An aspartate in a loop of muconolactone delta-isomerase from Sphingomonadaceae, just beyond a glutamate-rich helix, lay at the centre of the site addressed by an antibody Fv. All structures and binding outcomes were computed, not measured.

Target: MDFMVEMEIGVPPDLDAETLADLTRRERERAVEIFEAGDFFQQVWVVPGQRSRIMICSAADAKELHETFQSLPAFPWCRFKVSPLIGQAPGAPICPVD

Starting design: VH: EVKLEESGGGLVQPGGSMKLSCAASGFTFSTYYMDWVRQSPEKGLEWVAEIRSRGSNYAIHYAESVKGRFTVSRDDSKSSVYLQMNSLRAEDTGIYYCSGGRFLYWGQGTLVTVSA VL: QVVLTQSPGIMSASPGEKVTITCSASSSVNDMYWFQQKPGTSPKLWIYSTDELRSGVPARFRGSGSGTSYSLTISRMEAEDAATYYCQQRSSYPITFGGGTKLEIK

The two are predicted to dock like this:
């Protein structure tokens, strides 16, 4: 299944610099692992001016999608809005009549 | 905990056939590329085959030395990957590892011996 | 296909000694990956994307290089670093490994 995912992150504002640096390093490592491991992340965009991402993700189901996000060190400070997607054949109407 | 467990190895005569299996757990198998890697004292580590995941249309690649003789496949519903080996040769002897996530995870290996 | 040549094939180092293992590619690759293997165990991804240490890898390890020339360096050898190290390229199919460097402690 394919999913459109809107993610934003808000770490505690009083997190000390050493803890934040460690979290950032661990997050980068895990994200690279997922990117290199296969095709879970189909496309990822930075949204300018925001601490957020828009993503197209591929997973077998919503449980697998959720478990993948839970494996990210920053997961406790992330909010995800998930929209499951159904493919549309080329040439089908964009606004379906009726 | 991630686990990869190979099975199906053993002794086989030249020209024979054998099928290896790898059962996976503890990770999101259906989105991960899966590879077979073999090891012998003479050649060290040698990549054998890769099967990609659904998002890559299950694309398959083989090492030249096994192309036409080996077939890799996967069953995402069973979290399993397979290696069918035909027309086996003495140089195919080695420990066969199942590896997942572009070599992030490795099984313990299963020994294949091709000997008359 | 890209042939990876590791040098040296085998070496010994005393505790505290700087160790450098090289990996030469027959044609340019985008990145190099390094695996550590101890006897009786499976290989472990040690360094990814040329210079990034896998979590749990000691900071004394360093990866570097570009194009056709890559290296793994240990700033100060320790007994637990004795292992065989393999480089790998995955920039083009077939995926290939170097022949390995067996690193021993003196």
């Amino acid at each position: 299944m394919d999913f459109m995912v809107e993610m934003e992150i808000g770490v505690p504002p009083d997190l000390d610099a050493e803890t934040l640096a460690d979290l950032t390093r661990r997050e980068r490592e895990r994200a690279v692992e997922i990117f290199e491991a296969g095709d879970f992340f189909q496309q990822v965009w930075v949204v300018p001016g925001q601490r957020s991402r828009i993503m197209i993700c591929s997973a077998a189901d919503a449980k697998e999608l959720h478990e993948t996000f839970q494996s990210l060190p920053a997961f406790p400070w992330c909010r995800f809005k998930v929209s499951p997607l159904i493919g549309q054949a080329p040439g089908a109407p964009i606004c379906p009549v009726d | 905990e991630v686990k990869l467990e190979e099975s199906g190895g053993g002794l086989v005569q030249p020209g024979g056939s054998m099928k290896l299996s790898c059962a996976a757990s503890g990770f999101t198998f259906s989105t991960y590329y899966m590879d077979w890697v073999r090891q012998s004292p003479e050649k060290g580590l040698e990549w054998v085959a890769e099967i990609r995941s659904r998002g890559s249309n299950y694309a398959i690649h083989y090492a030249e030395s096994v192309k036409g003789r080996f077939t890799v496949s996967r069953d995402d519903s069973k979290s399993s990957v397979y290696l069918q080996m035909n027309s086996l040769r003495a140089e195919d002897t080695g420990i066969y590892y199942c590896s997942g996530g572009r070599f992030l995870y490795w099984g313990q290996g299963t020994l294949v011996t091709v000997s008359a | 296909q890209v042939v990876l040549t590791q040098s040296p094939g085998i070496m010994s180092a005393s505790p505290g000694e700087k160790v450098t293992i090289t990996c030469s590619a027959s044609s340019s690759v985008n990145d190099m990956y390094w695996f550590q293997q101890k006897p009786g165990t499976s290989p472990k991804l040690w360094i990814y994307s040329t210079d990034e240490l896998r979590s749990g890898v000691p900071a004394r390890f360093r990866g570097s290089g570009s194009g056709t020339s890559y290296s793994l360096t240990i700033s100060r050898m320790e007994a637990e670093d004795a292992a065989t190290y393999y480089c790998q390229q995955r920039s083009s199919y077939p995926i290939t490994f170097g022949g390995g460097t067996k690193l021993e402690i003196k």

Numbering is sequential along each chain. Binder residues are marked heavy or light; all others belong to the target.

## Trial 1

Under heavy p.Leu104Asn + light p.Tyr33Ser + light p.Tyr48Lys, predicted affinity fell far below that of the starting design, with no reliable pose. Heavy Leu104 had rested against Glu33, light Tyr48 against Glu29 and Val32, and light Tyr33 had hydrogen-bonded to Glu36. The replacements probably covered this helix less well.

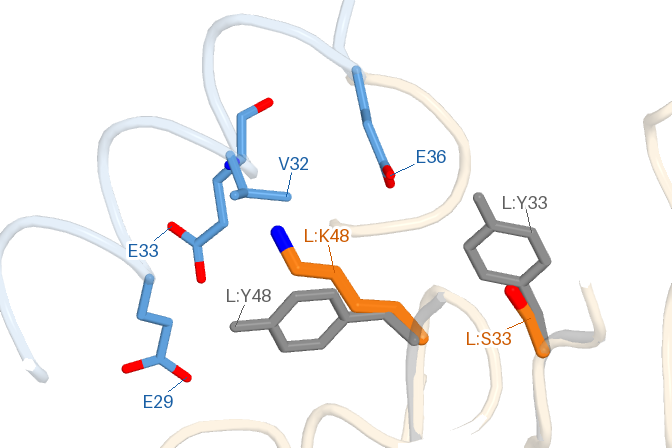
Light p.Tyr48Lys + light p.Tyr33Ser overlaid on the earlier pose near Glu29, Val32, Glu33 and Glu36, with old side chains gray, new ones orange and target residues blue. These views use one predicted model apiece and draw its polar contacts as dashes; a bond that most other predictions lack is treated as absent in the text.

## Trial 2

The predicted effect of heavy p.Thr31Ser + heavy p.Ser53Ala was beneficial, and the pair entered the running best. Heavy Ser31 retained the backbone hydrogen bond to Asp39 and the packing against Phe40. Heavy Ala53 gave up a hydrogen bond to Asp39 and only grazed it. These contacts did not explain the gain.

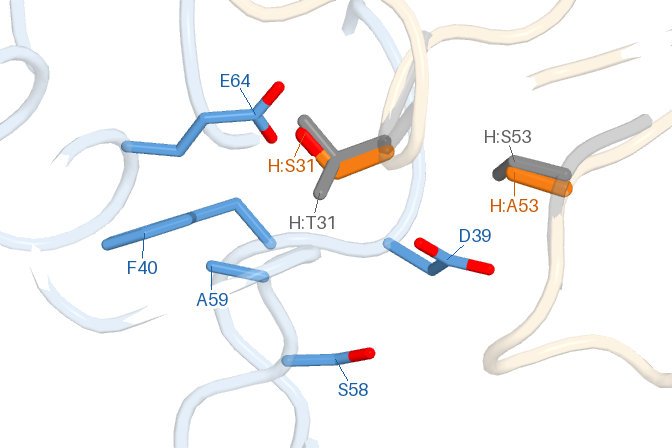
Heavy p.Thr31Ser + heavy p.Ser53Ala near Asp39 and Phe40.

## Trial 3

Heavy p.Thr28Pro + light p.Glu52Tyr was computed to be roughly neutral for binding and was not retained. Heavy Pro28 lay against Glu64, as threonine had. Light Tyr52 added packing and a hydrogen bond with Arg28, where glutamate had made no stable contact, without evident net benefit.

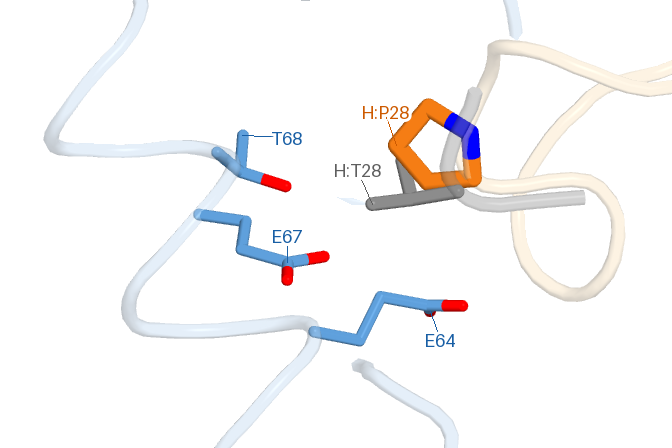
Heavy p.Thr28Pro near Glu64 and Thr68.

## Trial 4

Heavy p.Ser31Ala + heavy p.Gly101Asp made for a much worse predicted binder, which could not be placed with confidence. Heavy Ser31 had contacted Asp39 and Phe40, while heavy Gly101 had skimmed Glu36 and Ala37. A carboxylate there may have been both crowded and repelled by the acidic helix.

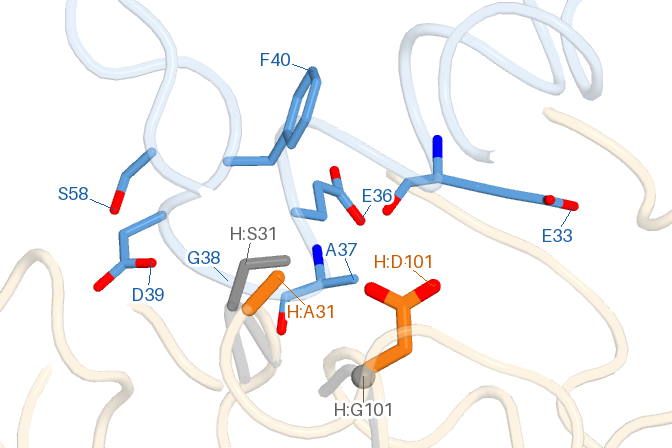
Heavy p.Ser31Ala + heavy p.Gly101Asp overlaid on the earlier pose near Glu36, Ala37, Asp39 and Phe40.

## Trial 5

The heavy p.Tyr33Arg + heavy p.Arg102Lys + light p.Arg54Lys variant was expected to bind far less tightly than the running best. Heavy Tyr33 had lain along Gly38 and Asp39, heavy Arg102 had touched Glu36, and light Arg54 had originally formed a salt bridge with Glu33. No dependable pose emerged despite the added positive charge, suggesting that shape also mattered.

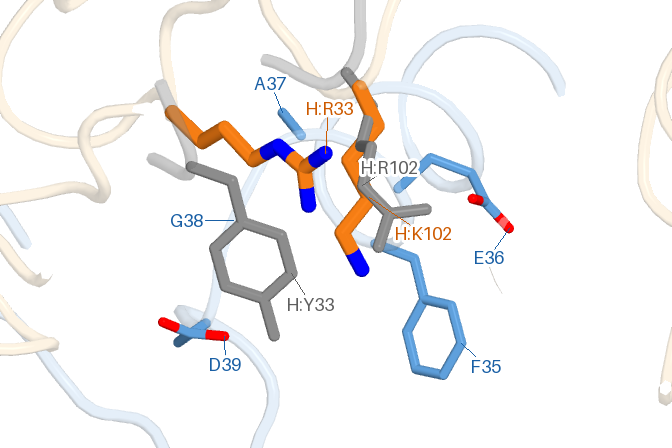
Heavy p.Tyr33Arg + heavy p.Arg102Lys near Glu36, Gly38 and Asp39.

## Trial 6

Under heavy p.Ser30Lys + heavy p.Ser31Met, modelled affinity dropped sharply and the pose became uncertain. Heavy Ser30 had hydrogen-bonded to Glu64 and the Ala60 backbone, and heavy Ser31 to the Asp39 backbone. Long side chains may not have fitted where the chains approached so closely.

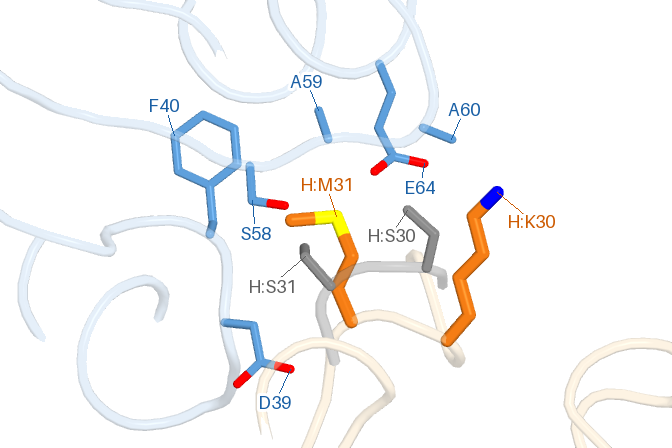
Heavy p.Ser30Lys + heavy p.Ser31Met near Asp39, Phe40, Ala60 and Glu64.

## Trial 7

The computed effect of heavy p.Tyr32Leu + heavy p.Ala53His + heavy p.Gly101Val was strongly detrimental, leaving no credible pose. Heavy Tyr32 had covered Ala37, heavy Ala53 had bordered Asp39, and heavy Gly101 had bordered Glu36 and Ala37. Losing the flat ring or enlarging either small residue could have spoiled the fit.

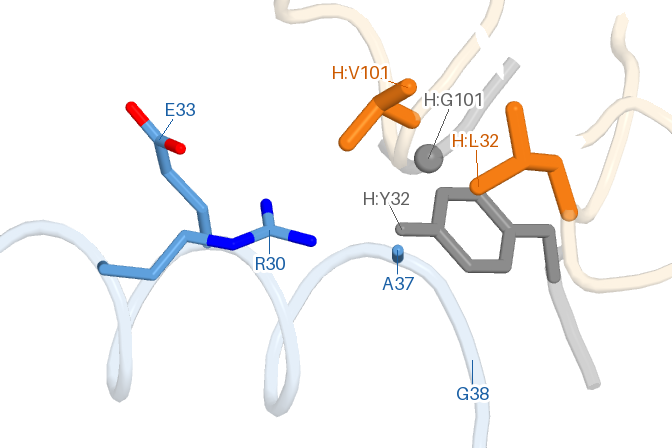
Heavy p.Tyr32Leu + heavy p.Gly101Val near Glu33 and Ala37.

## Trial 8

Heavy p.Tyr32Gln + heavy p.Arg54Phe was predicted to destabilize binding severely, and its placement was unresolved. Heavy Arg54 had formed a salt bridge with Asp2 and hydrogen bonds to Ser58 and the Met1 backbone, which a phenylalanine side chain cannot supply. The ring against Ala37 was also removed, so either loss could have been responsible.

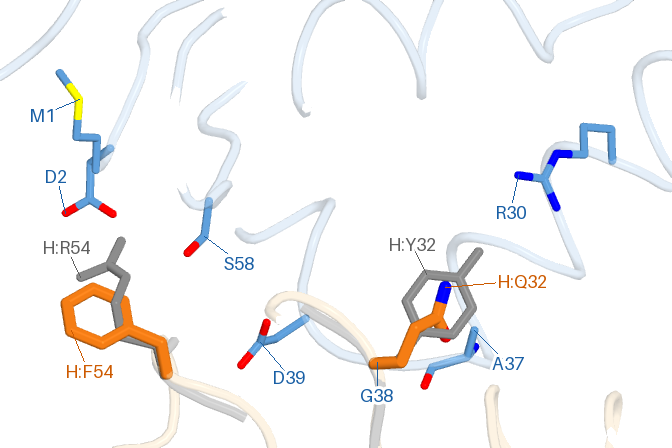
Heavy p.Tyr32Gln + heavy p.Arg54Phe overlaid on the earlier pose near Met1, Asp2, Ala37 and Ser58.

## Trial 9

Heavy p.Tyr33Leu + heavy p.Gly101Tyr + light p.Ser49His gave a far poorer modelled binder, without a trustworthy pose. The substitutions removed the ring along Gly38 and Asp39, added bulk beside Ala37, and replaced a hydroxyl bonded to Glu36. Crowding at the helix end was a plausible cause.

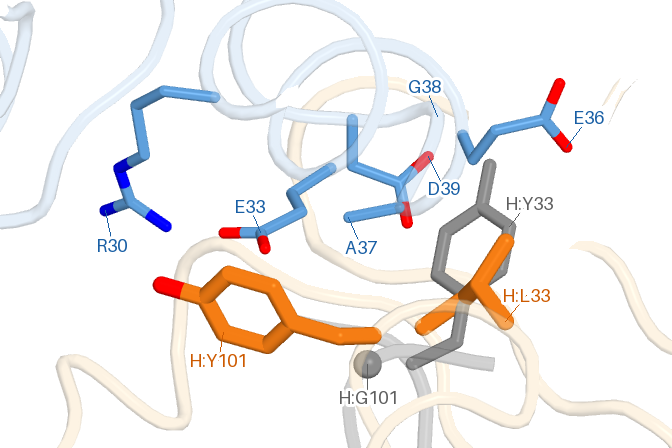
Heavy p.Tyr33Leu + heavy p.Gly101Tyr near Glu36, Ala37, Gly38 and Asp39.

## Trial 10

The heavy p.Tyr33Pro + light p.Tyr48Gln + light p.Arg90His variant was predicted to bind much more weakly than the running best, and no pose was convincing. Proline lacks the amide hydrogen that heavy Tyr33 probably donated to the Ala37 backbone. Shorter, largely uncharged histidine was unlikely to preserve the salt bridge to Glu36, and glutamine offered Glu29 and Val32 no ring.

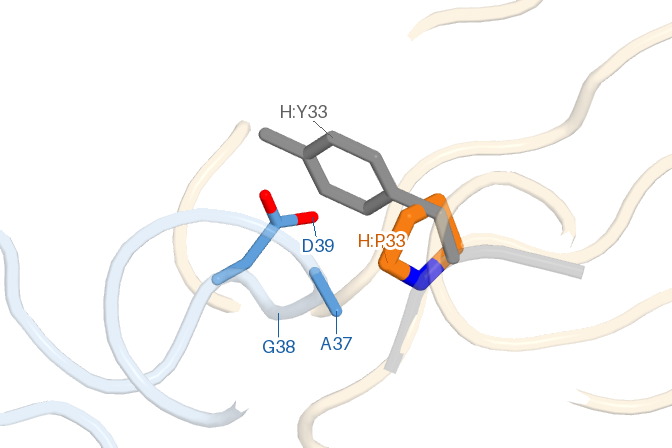
Heavy p.Tyr33Pro near Ala37, Gly38 and Asp39.

## Trial 11

Under heavy p.Gly55Leu + heavy p.Leu104His + heavy p.Tyr105Ile, predicted affinity went down, and the running best stood. Heavy Leu55 added packing against Asp39, Gln42 and Ser58, heavy His104 still met Glu33, and heavy Arg102 reached Ala37. However, heavy Ile105 lost a marginal contact with Arg30, heavy Arg54 left Met1, and light Tyr33 stopped packing against Glu36. These losses may have outweighed the gains.

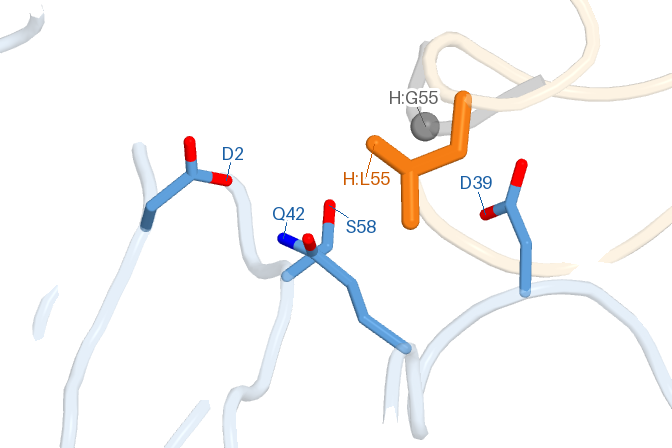
Heavy p.Gly55Leu near Asp39, Gln42 and Ser58.

## Trial 12

The expected effect of heavy p.Thr28Ile + heavy p.Gly101Arg + heavy p.Leu104Asn on affinity was highly unfavorable, with the pose undetermined. The original residues had met Glu64, the helix end and Glu33, respectively. Acidic, branched, aromatic and basic replacements of heavy Gly101 had now all accompanied large predicted losses, suggesting limited room, although none was tested alone.

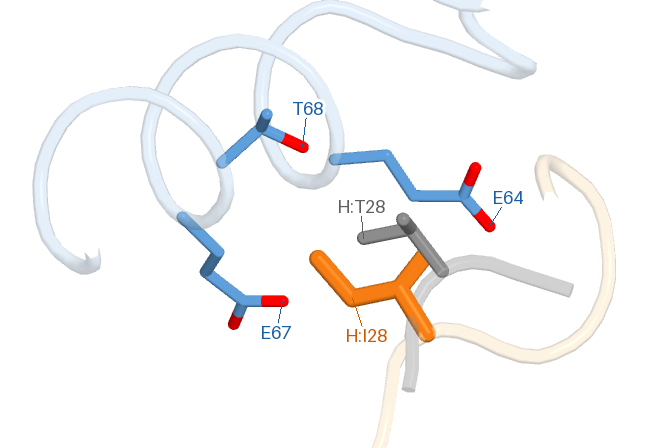
Heavy p.Thr28Ile near Glu64 and Thr68.

## Trial 13

Heavy p.Thr28Pro + heavy p.Tyr32Phe was computed to stabilize binding and was carried forward. Heavy Pro28 packed against Thr68 as well as Glu64, and heavy Phe32 kept a ring on Ala37, whose methyl group suits a nonpolar partner. Heavy Arg102 also gained contact with Ala37, and heavy Tyr105 hydrogen-bonded to Arg30. The proline had appeared in a neutral pair in trial 3, but neither substitution was isolated.

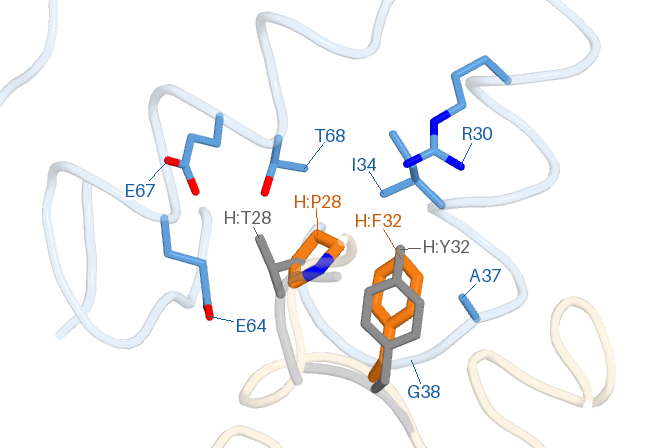
Heavy p.Thr28Pro + heavy p.Tyr32Phe near Arg30, Ala37, Glu64 and Thr68.

## Trial 14

Heavy p.Gly55Ile + light p.Glu52Tyr + light p.Arg90Lys made for a better predicted binder and became the running best. Heavy Ile55 kept the backbone hydrogen bond to Asp39 and added packing against Asp39, Gln42 and Ser58. Light Tyr52 packed against Arg28, replacing a salt bridge that glutamate had by then formed, while light Lys90 preserved the bridge to Glu36. At Asp39, heavy Tyr33 gained a hydrogen bond and heavy Ala53 gained packing.

Closer enclosure of Asp39 may have helped. However, leucine had made the same contacts as heavy Ile55 in trial 11, so the different outcomes could reflect the accompanying substitutions.

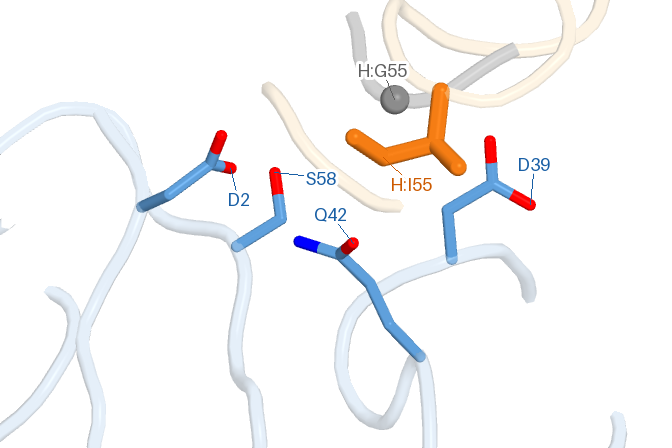
Heavy p.Gly55Ile near Asp39, Gln42 and Ser58.

## Trial 15

The light p.Asn30Asp + light p.Ile95Val variant was expected to bind about as well as the running best and was not adopted. Neither position contacted the target consistently, before or after. Heavy Ala53 lost its packing against Asp39 at no apparent cost.

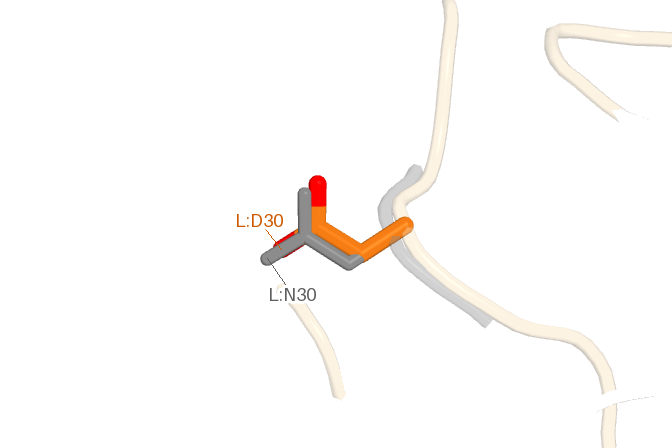
Light p.Asn30Asp, with no target residue close enough to be drawn.

## Final design and site preferences

The best design, from trial 14, combined heavy p.Thr28Pro + p.Thr31Ser + p.Tyr32Phe + p.Ser53Ala + p.Gly55Ile with light p.Glu52Tyr + p.Arg90Lys. It had a confidently modelled interface and was predicted to bind far better than the start.

Final design: VH: EVKLEESGGGLVQPGGSMKLSCAASGFPFSSFYMDWVRQSPEKGLEWVAEIRARISNYAIHYAESVKGRFTVSRDDSKSSVYLQMNSLRAEDTGIYYCSGGRFLYWGQGTLVTVSA VL: QVVLTQSPGIMSASPGEKVTITCSASSSVNDMYWFQQKPGTSPKLWIYSTDYLRSGVPARFRGSGSGTSYSLTISRMEAEDAATYYCQQKSSYPITFGGGTKLEIK

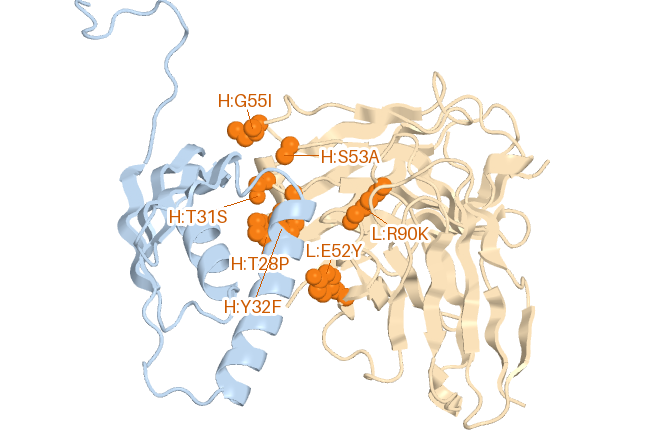
The final complex, with the target pale blue, the binder pale orange and side chains differing from the start as orange spheres.

Because substitutions came in groups, preferences at single positions remained inferences. Around Ala37 to Phe40, the predictions favored aromatic rings at heavy 32 and 33, small residues at heavy 31, 53 and 101, and serine at heavy 56 to hydrogen-bond with Asp39; heavy 55 accommodated isoleucine. On the flanks, they favored arginine at heavy 54 for Asp2, and proline and serine at heavy 28 and 30 for Glu64.

Along the acidic helix, they favored a long cation at light 90 and hydroxyls at light 33 and 49 for Glu36, with packing from light Tyr48, heavy Arg102 and heavy Leu104. They argued against enlarging heavy Gly101, placing long side chains at heavy 30 and 31, and removing the rings at heavy 32 and 33 or light 33 and 48.